Q: What is the target?

A: A DUF2625 family protein from Leifsonia, possibly a single domain of it. The binder is a nanobody. Whether a change strengthens, weakens or maintains binding is computed rather than measured, as are the structures.

Q: The target sequence is: MAGLQLTEWSTLGAIAVHTGGLLLDNRWLRMLGGGAHGLPALAEQNSLESSRSHLVVAFDVLGGQFAIDGGGLGIAAGEVCYWGPDTLAWSGIGVGYSAFLRWALGGGLAEFYGSLRWEGWQEENRVLRMDQGWSLYPPPFAEQGKDANAVSRASVPFGELLGFYADVARQL

The starting nanobody is: QVQLQESGGGLVQAGGSLRLSCVASGRSISNDLNVWFRQAPGKERKFVAAIFRSSTLYAESVKGRFTISRDNAKNTVHLQMNSLKPEDTAVYYCHSYSIPDDEEYWGKGTQVTVSS

The two are predicted to dock like this:
Amino acid sequence: MAGLQLTEWSTLGAIAVHTGGLLLDNRWLRMLGGGAHGLPALAEQNSLESSRSHLVVAFDVLGGQFAIDGGGLGIAAGEVCYWGPDTLAWSGIGVGYSAFLRWALGGGLAEFYGSLRWEGWQEENRVLRMDQGWSLYPPPFAEQGKDANAVSRASVPFGELLGFYADVARQL
Amino acid sequence: QVQLQESGGGLVQAGGSLRLSCVASGRSISNDLNVWFRQAPGKERKFVAAIFRSSTLYAESVKGRFTISRDNAKNTVHLQMNSLKPEDTAVYYCHSYSIPDDEEYWGKGTQVTVSS
Repeated sequence: MAGLQLTEWSTLGAIAVHTGGLLLDNRWLRMLGGGAHGLPALAEQNSLESSRSHLVVAFDVLGGQFAIDGGGLGIAAGEVCYWGPDTLAWSGIGVGYSAFLRWALGGGLAEFYGSLRWEGWQEENRVLRMDQGWSLYPPPFAEQGKDANAVSRASVPFGELLGFYADVARQL
Repeated sequence: QVQLQESGGGLVQAGGSLRLSCVASGRSISNDLNVWFRQAPGKERKFVAAIFRSSTLYAESVKGRFTISRDNAKNTVHLQMNSLKPEDTAVYYCHSYSIPDDEEYWGKGTQVTVSS
């Protein structure tokens, strides 16, 4: 635990100090760092009192989040978990931050997001601002939203997208 | 039989306002995900705004100008449209989605035309 956590925190520390954040896979995944052009800094995103349960490290354009479980998610302390509009629940990806970063840089995102992407997503995503996200309707958690090619898409304010999905999840 | 009926569309000058209503019959929509869509001629149907209980979400193009709301006593969803622009011209559709039942319902649409 100590050696792995130190290595992962050292990697996370390097991202926070040496980058404003990383935009991966055609700007689909927004890895948080020291803060840059529309992305919050890691410290800023995780400054709220309730953030002790997990540390948010990335957002995707659909309002999904990756976070390190700090013990409060109850999945696997020290490991990265995903929460997205497809399940509205946290699930583990089975690795710590360093392995997560290598996986994301190494092409793992294509398979991970396959069912959440549509033909032409790369081109459409190029014009999305950093303060926006894609609302898919019917939403990915609904049966009729499972085919991303068959749903309507709209750019929406990102903070509102996150809040909307969080509210929906609490009411299901 | 569940039906959604839109009303309140019409012709308005740019900068004007309209209030759309969607009255549901055959079931309560108070716990549904309620959405307004619009479709301009020759274009795909586009999301405008959604409401679920007290939470709302707006397309960037209408944020600050449009307000979605629901009157549960009248089983009605509204879309208040202010500061209208010619690009808001479209047929507006009311949509309701029952999450527990995985069923969706569509209205027939109401035309909104914004002249310059």

Where is the site?

A: With both chains numbered sequentially, without an antibody scheme, it spans target strand residues including Y137 and V156, a stretch from P139 to Q144, and a helix carrying E160, F164, D167 and Q171.

Q: The first round is R53K, in the binder's CDR2. R53 hydrogen-bonds to and rests against target Q171. Characterise the outcome.

A: Predicted binding is about unchanged, so the starting design remains the current lead. Lysine keeps the packing without the hydrogen bond, which suggests that bond contributes little.

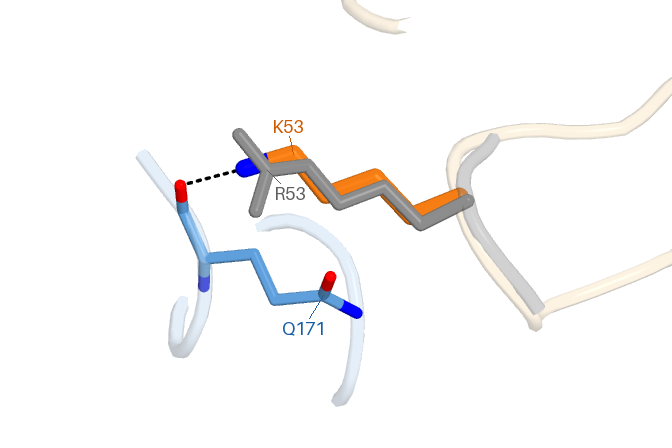
R53K beside target Q171, with the old side chain gray, the new one orange and target residues blue. Each close-up shows one of several predicted models, with close polar atoms joined by dashes; only those that persist from model to model count as bonds in the text.

Q: Next is F52E+L57I+I99L. In CDR2, F52 contacts target F164, V168 and Q171, and L57 contacts V156, E160, L161 and F164. CDR3's I99 meets F141 and L172. Would I be ordering a better or worse binder?

A: Far worse, by prediction, with no reliable binding arrangement. Putting a charge against a largely hydrophobic patch is a plausible cause, but the three changes cannot be separated.

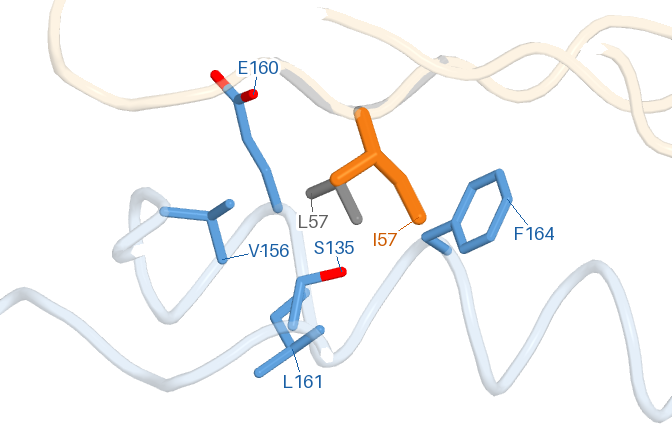
L57I laid onto the earlier pose, with target V156, E160, L161 and F164.

Q: F52V+I99F+D102S alters two of those hydrophobic contacts, plus CDR3's D102, which lies against the similarly charged target E143. Stronger or weaker candidate?

A: Much weaker, the model suggests, and it cannot place the binder with confidence. Valine may underfill the space and phenylalanine overfill it, though losing the aspartate could also be responsible.

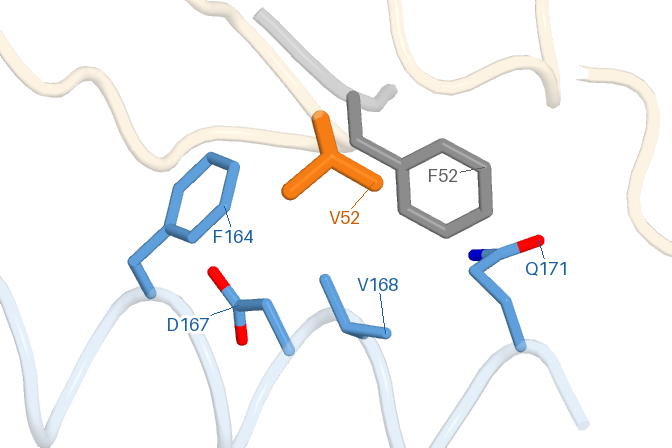
F52V with target F164, D167, V168 and Q171.

Q: R53Y+Y97T changes the arginine at target Q171 and the CDR3 tyrosine touching target A142. How does it fare against the current lead?

A: It is predicted to fare far worse, with no dependable pose. Either a rigid ring fits poorly at 53 or threonine is too short at 97, or perhaps both.

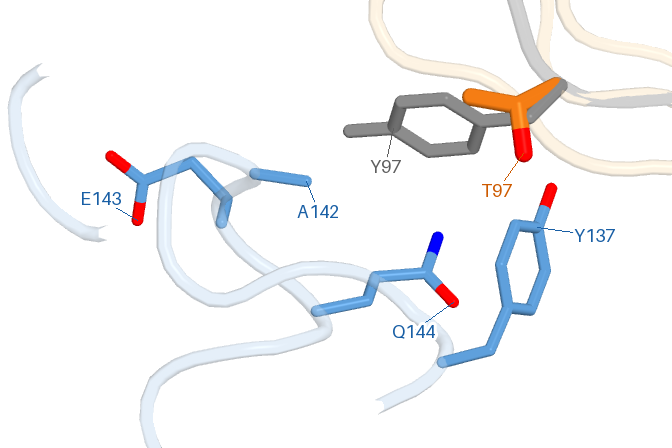
Y97T laid onto the earlier pose, with target Y137, A142, E143 and Q144.

Q: D102Y alone replaces the acid beside target E143. How's binding affected?

A: Very negatively in the prediction, and the pose becomes uncertain. Removing an apparent repulsion ought to help, so the starting contacts do not explain this.

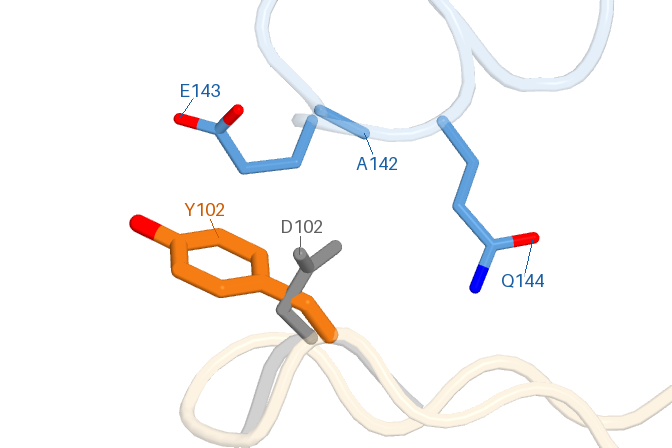
D102Y laid onto the earlier pose, with target A142, E143 and Q144.

Q: R53K+E104G pairs the lysine at target Q171 with a change to CDR3's E104, which lies against target Q144. Does it reduce the hold?

A: No, the predicted hold becomes firmer, and this is now the current lead. K53 hydrogen-bonds to Q171's backbone, G104 hardly reaches Q144, and binder Y97 now packs there. Since R53K alone was neutral, E104G probably supplies the gain, perhaps by letting CDR3 settle closer.

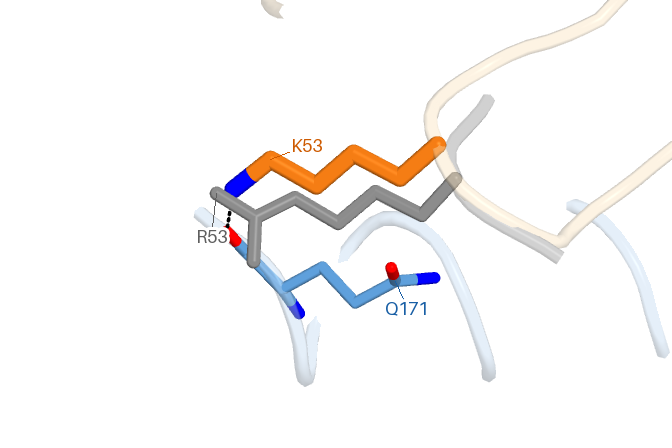
R53K with target Q171.

Q: Now L57V+Y58W+D102H. L57 occupies the patch around target V156 and L161, neighbouring Y58 grazes V156 and P157, and D102 touches E143 and now hydrogen-bonds with Q144. What is the binding outcome?

A: Severely impaired binding is predicted, without a trustworthy pose. Shortening the leucine could leave a gap, and replacing D102 has been costly before, but no single change can be blamed.

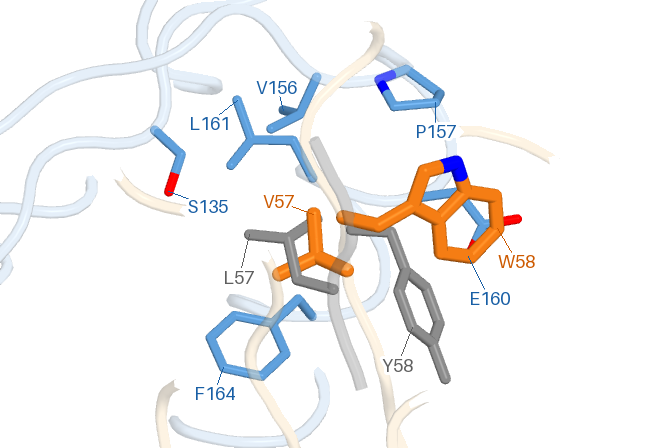
L57V+Y58W with target V156, P157, E160, L161 and F164.

Q: Consider N31G+S54T+S55A. CDR1's N31 makes no lasting contact. In CDR2, S54 brushes target Q171, while S55 touches F164 and D167 and hydrogen-bonds to D167 and Q171. Does it bind better or worse?

A: Better, as modelled, and all three changes join the current lead. T54 now hydrogen-bonds to Q171. A55 keeps the packing without serine's bonds, and binder F52 loses contact with F164. Threonine may hold its hydroxyl in a better position, but the credit belongs to the set.

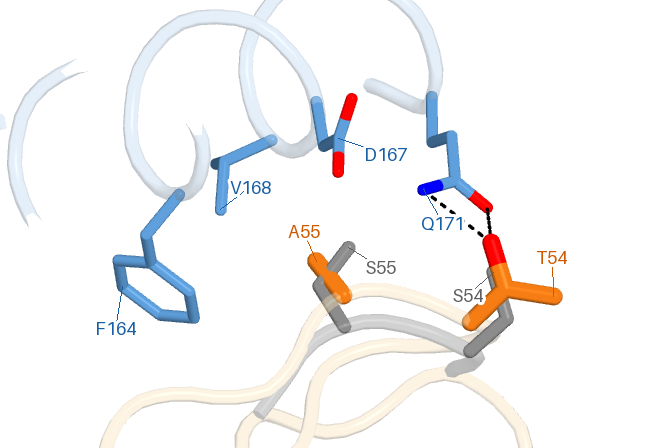
S54T+S55A with target F164, D167, V168 and Q171.

Q: T54L changes the threonine bonded to target Q171. Is that a stronger or weaker candidate?

A: Weaker, according to the prediction. Leucine only skims Q171 and has no hydroxyl, so the lost hydrogen bond is the likely cost.

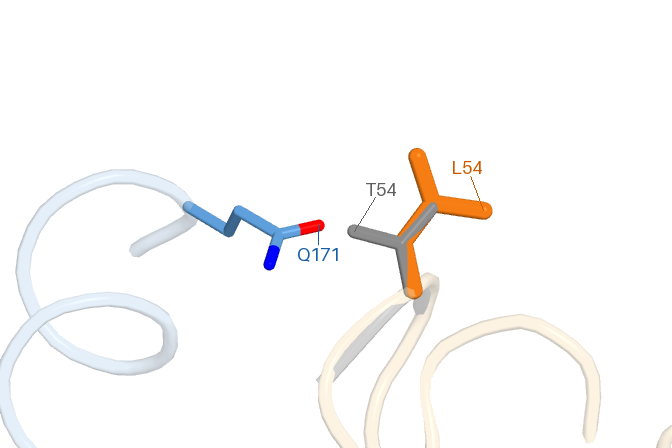
T54L with target Q171.

Q: V35F+T54H changes that same threonine and CDR1's V35, which rests on target Y137. How does it compare?

A: It is expected to fare worse. H54 makes no stable contact. F35 still meets Y137, but binder L33 shifts from Y137 and P139 to F141 and F164, and F52 leaves L172. Crowding by the ring and the missing Q171 bond may both contribute.

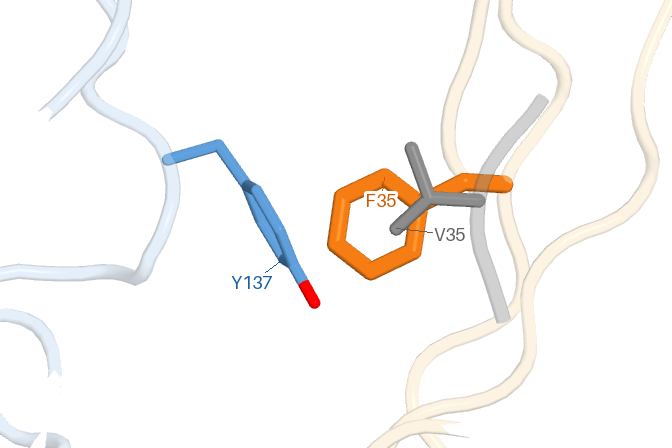
V35F with target Y137.

Q: D102S comes alone this round. The aspartate touches target E143 and Q144, and its backbone bonds to Q144. What happens to binding?

A: Predicted binding falls sharply. Serine keeps the E143 contact and the backbone bond, and binder Y97 even gains a bond to Q144's backbone. These contacts do not account for the drop. Aspartate may help shape CDR3 in a way neither serine nor tyrosine can.

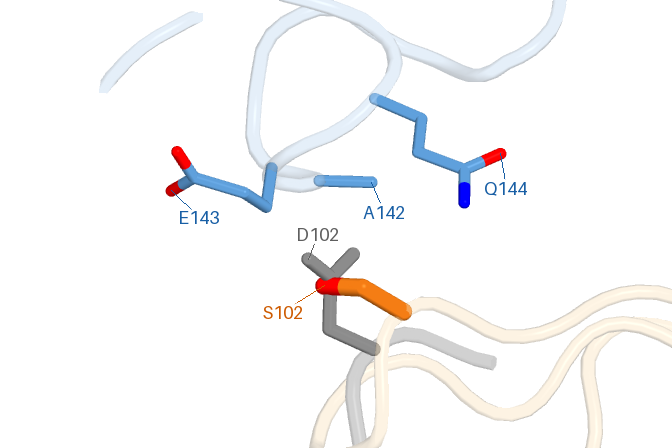
D102S with target A142, E143 and Q144.

Q: Does T54E, replacing the hydroxyl bonded to target Q171, loosen the hold?

A: Yes, the computed hold is reduced. E54 bonds to Q171 only through its backbone. As with leucine and histidine, the longer side chain seems unable to reproduce threonine's short polar contact.

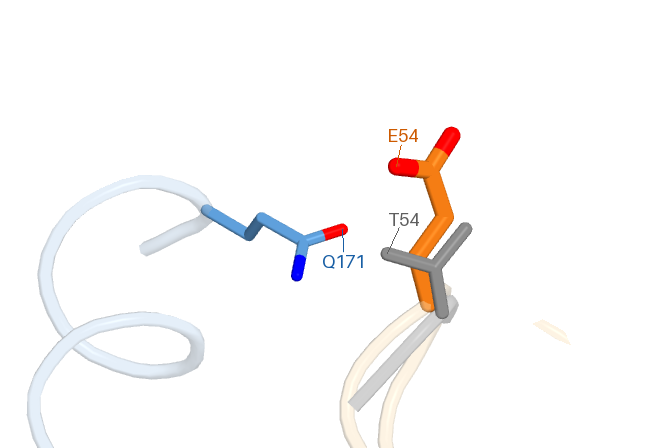
T54E with target Q171.

Q: Next is A55K+L57M. A55 sits against target F164 and D167, and L57 against V156, E160, L161 and F164. Characterise the result.

A: Binding is predicted to be greatly impaired. M57 keeps leucine's partners and adds S135. K55 touches D167 without a salt bridge and loses F164, while binder K53 and T54 both lose their bonds to Q171. The longer side chains may displace CDR2, though neither is isolated.

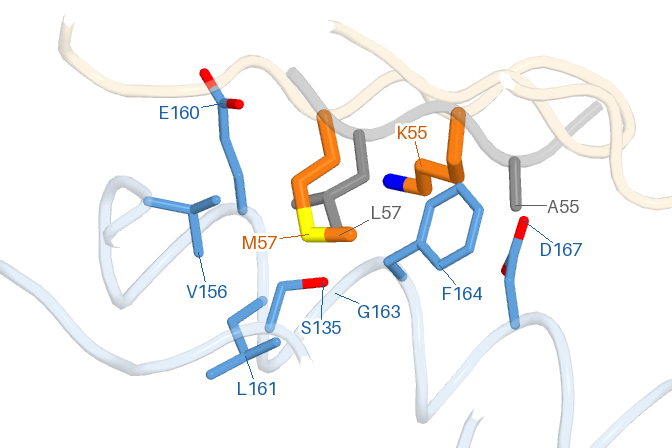
A55K+L57M with target S135, V156, E160, F164 and D167.

Q: Y58R replaces the tyrosine that only grazes target V156 and P157. Better or worse to order?

A: Better, by prediction, and it becomes the current lead. R58 forms a salt bridge and a backbone hydrogen bond with target E160, while binder K63 gives up its own bridge there. Arginine probably serves this acid better, making use of a previously marginal position.

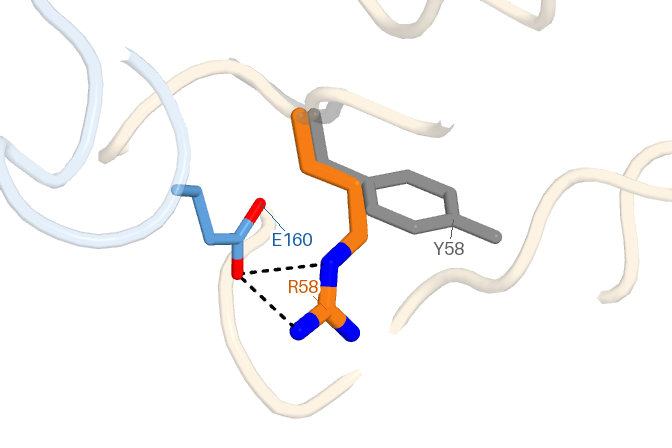
Y58R with target E160.

Q: In V35Y+A59W+H95F, V35 and CDR3's H95 both touch target Y137, with H95 also hydrogen-bonding to it. CDR2's A59 brushes S155, V156 and P157. Stronger or weaker?

A: Weaker, the prediction suggests. Y35 stays on Y137, but F95 has no steady partner, binder L33 loses Y137, and W59 remains peripheral. Extra bulk and the lost histidine bond plausibly disturb the fit around Y137.

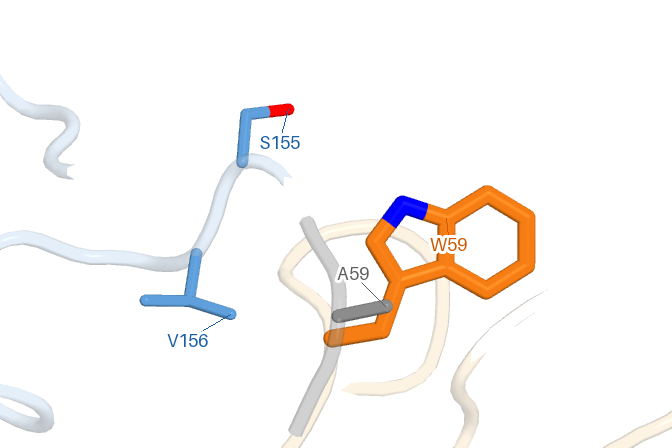
A59W with target S155 and V156.

Q: In T56I+I99T, CDR2's T56 lightly touches target E160 and F164, while I99 packs against F141 and L172. How does it fare?

A: Worse, as computed. I56 remains marginal, and T99 loses L172 and scarcely reaches F141. A smaller, polar residue probably covers that hydrophobic pair poorly, although T56I may contribute.

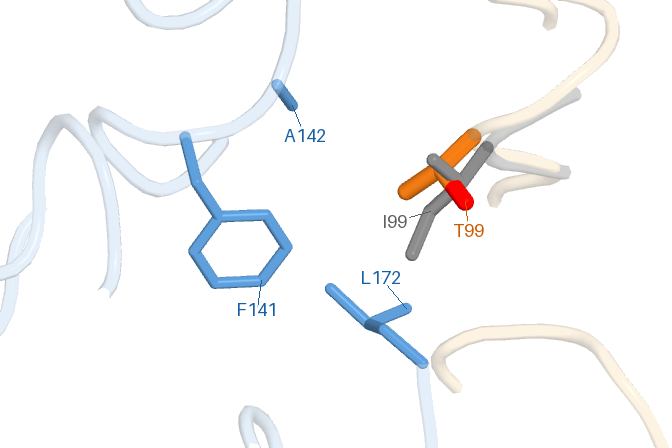
I99T with target F141, A142 and L172.

Q: Which design is best overall?

A: The one carrying N31G+R53K+S54T+S55A+Y58R+E104G. Its predicted binding is far better than the start's, with a confidently modelled interface.

Its sequence is: QVQLQESGGGLVQAGGSLRLSCVASGRSISGDLNVWFRQAPGKERKFVAAIFKTATLRAESVKGRFTISRDNAKNTVHLQMNSLKPEDTAVYYCHSYSIPDDEGYWGKGTQVTVSS

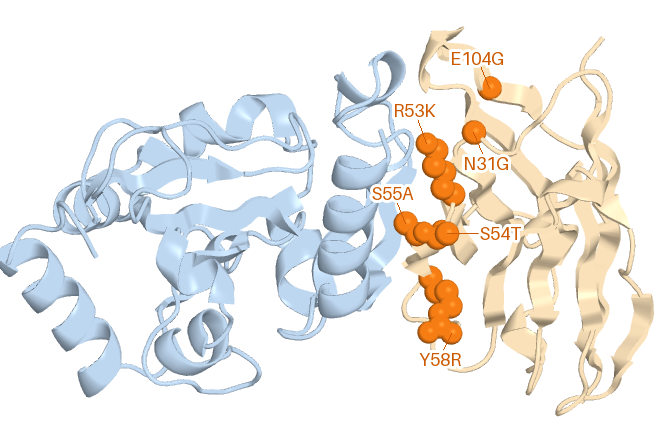
The final complex, with the target pale blue, the binder pale orange and side chains differing from the start as orange spheres.

Q: What does this target want from a binder?

A: The predictions favor hydrophobic coverage with well-placed polar contacts. Binder F52, L57 and I99 cover the target's nonpolar surface, including F141, V156, L161, F164, V168 and L172. L33, V35, F37 and hydrogen-bonding H95 surround target Y137. Most of these were changed only in combination, so their individual importance is inferred.

The clearest preferences are binder threonine at 54 for target Q171, arginine at 58 for E160, and aspartate at 102 despite nearby E143. Small residues at 55 and 104 appear suitable, and 53 accepts lysine or arginine. Framework E60 keeps its salt bridge to target R129 and its backbone bond to S155.

The predictions argue against replacing D102, lengthening the side chain at 54 and, less certainly, crowding Y137 or trimming the hydrophobic contacts.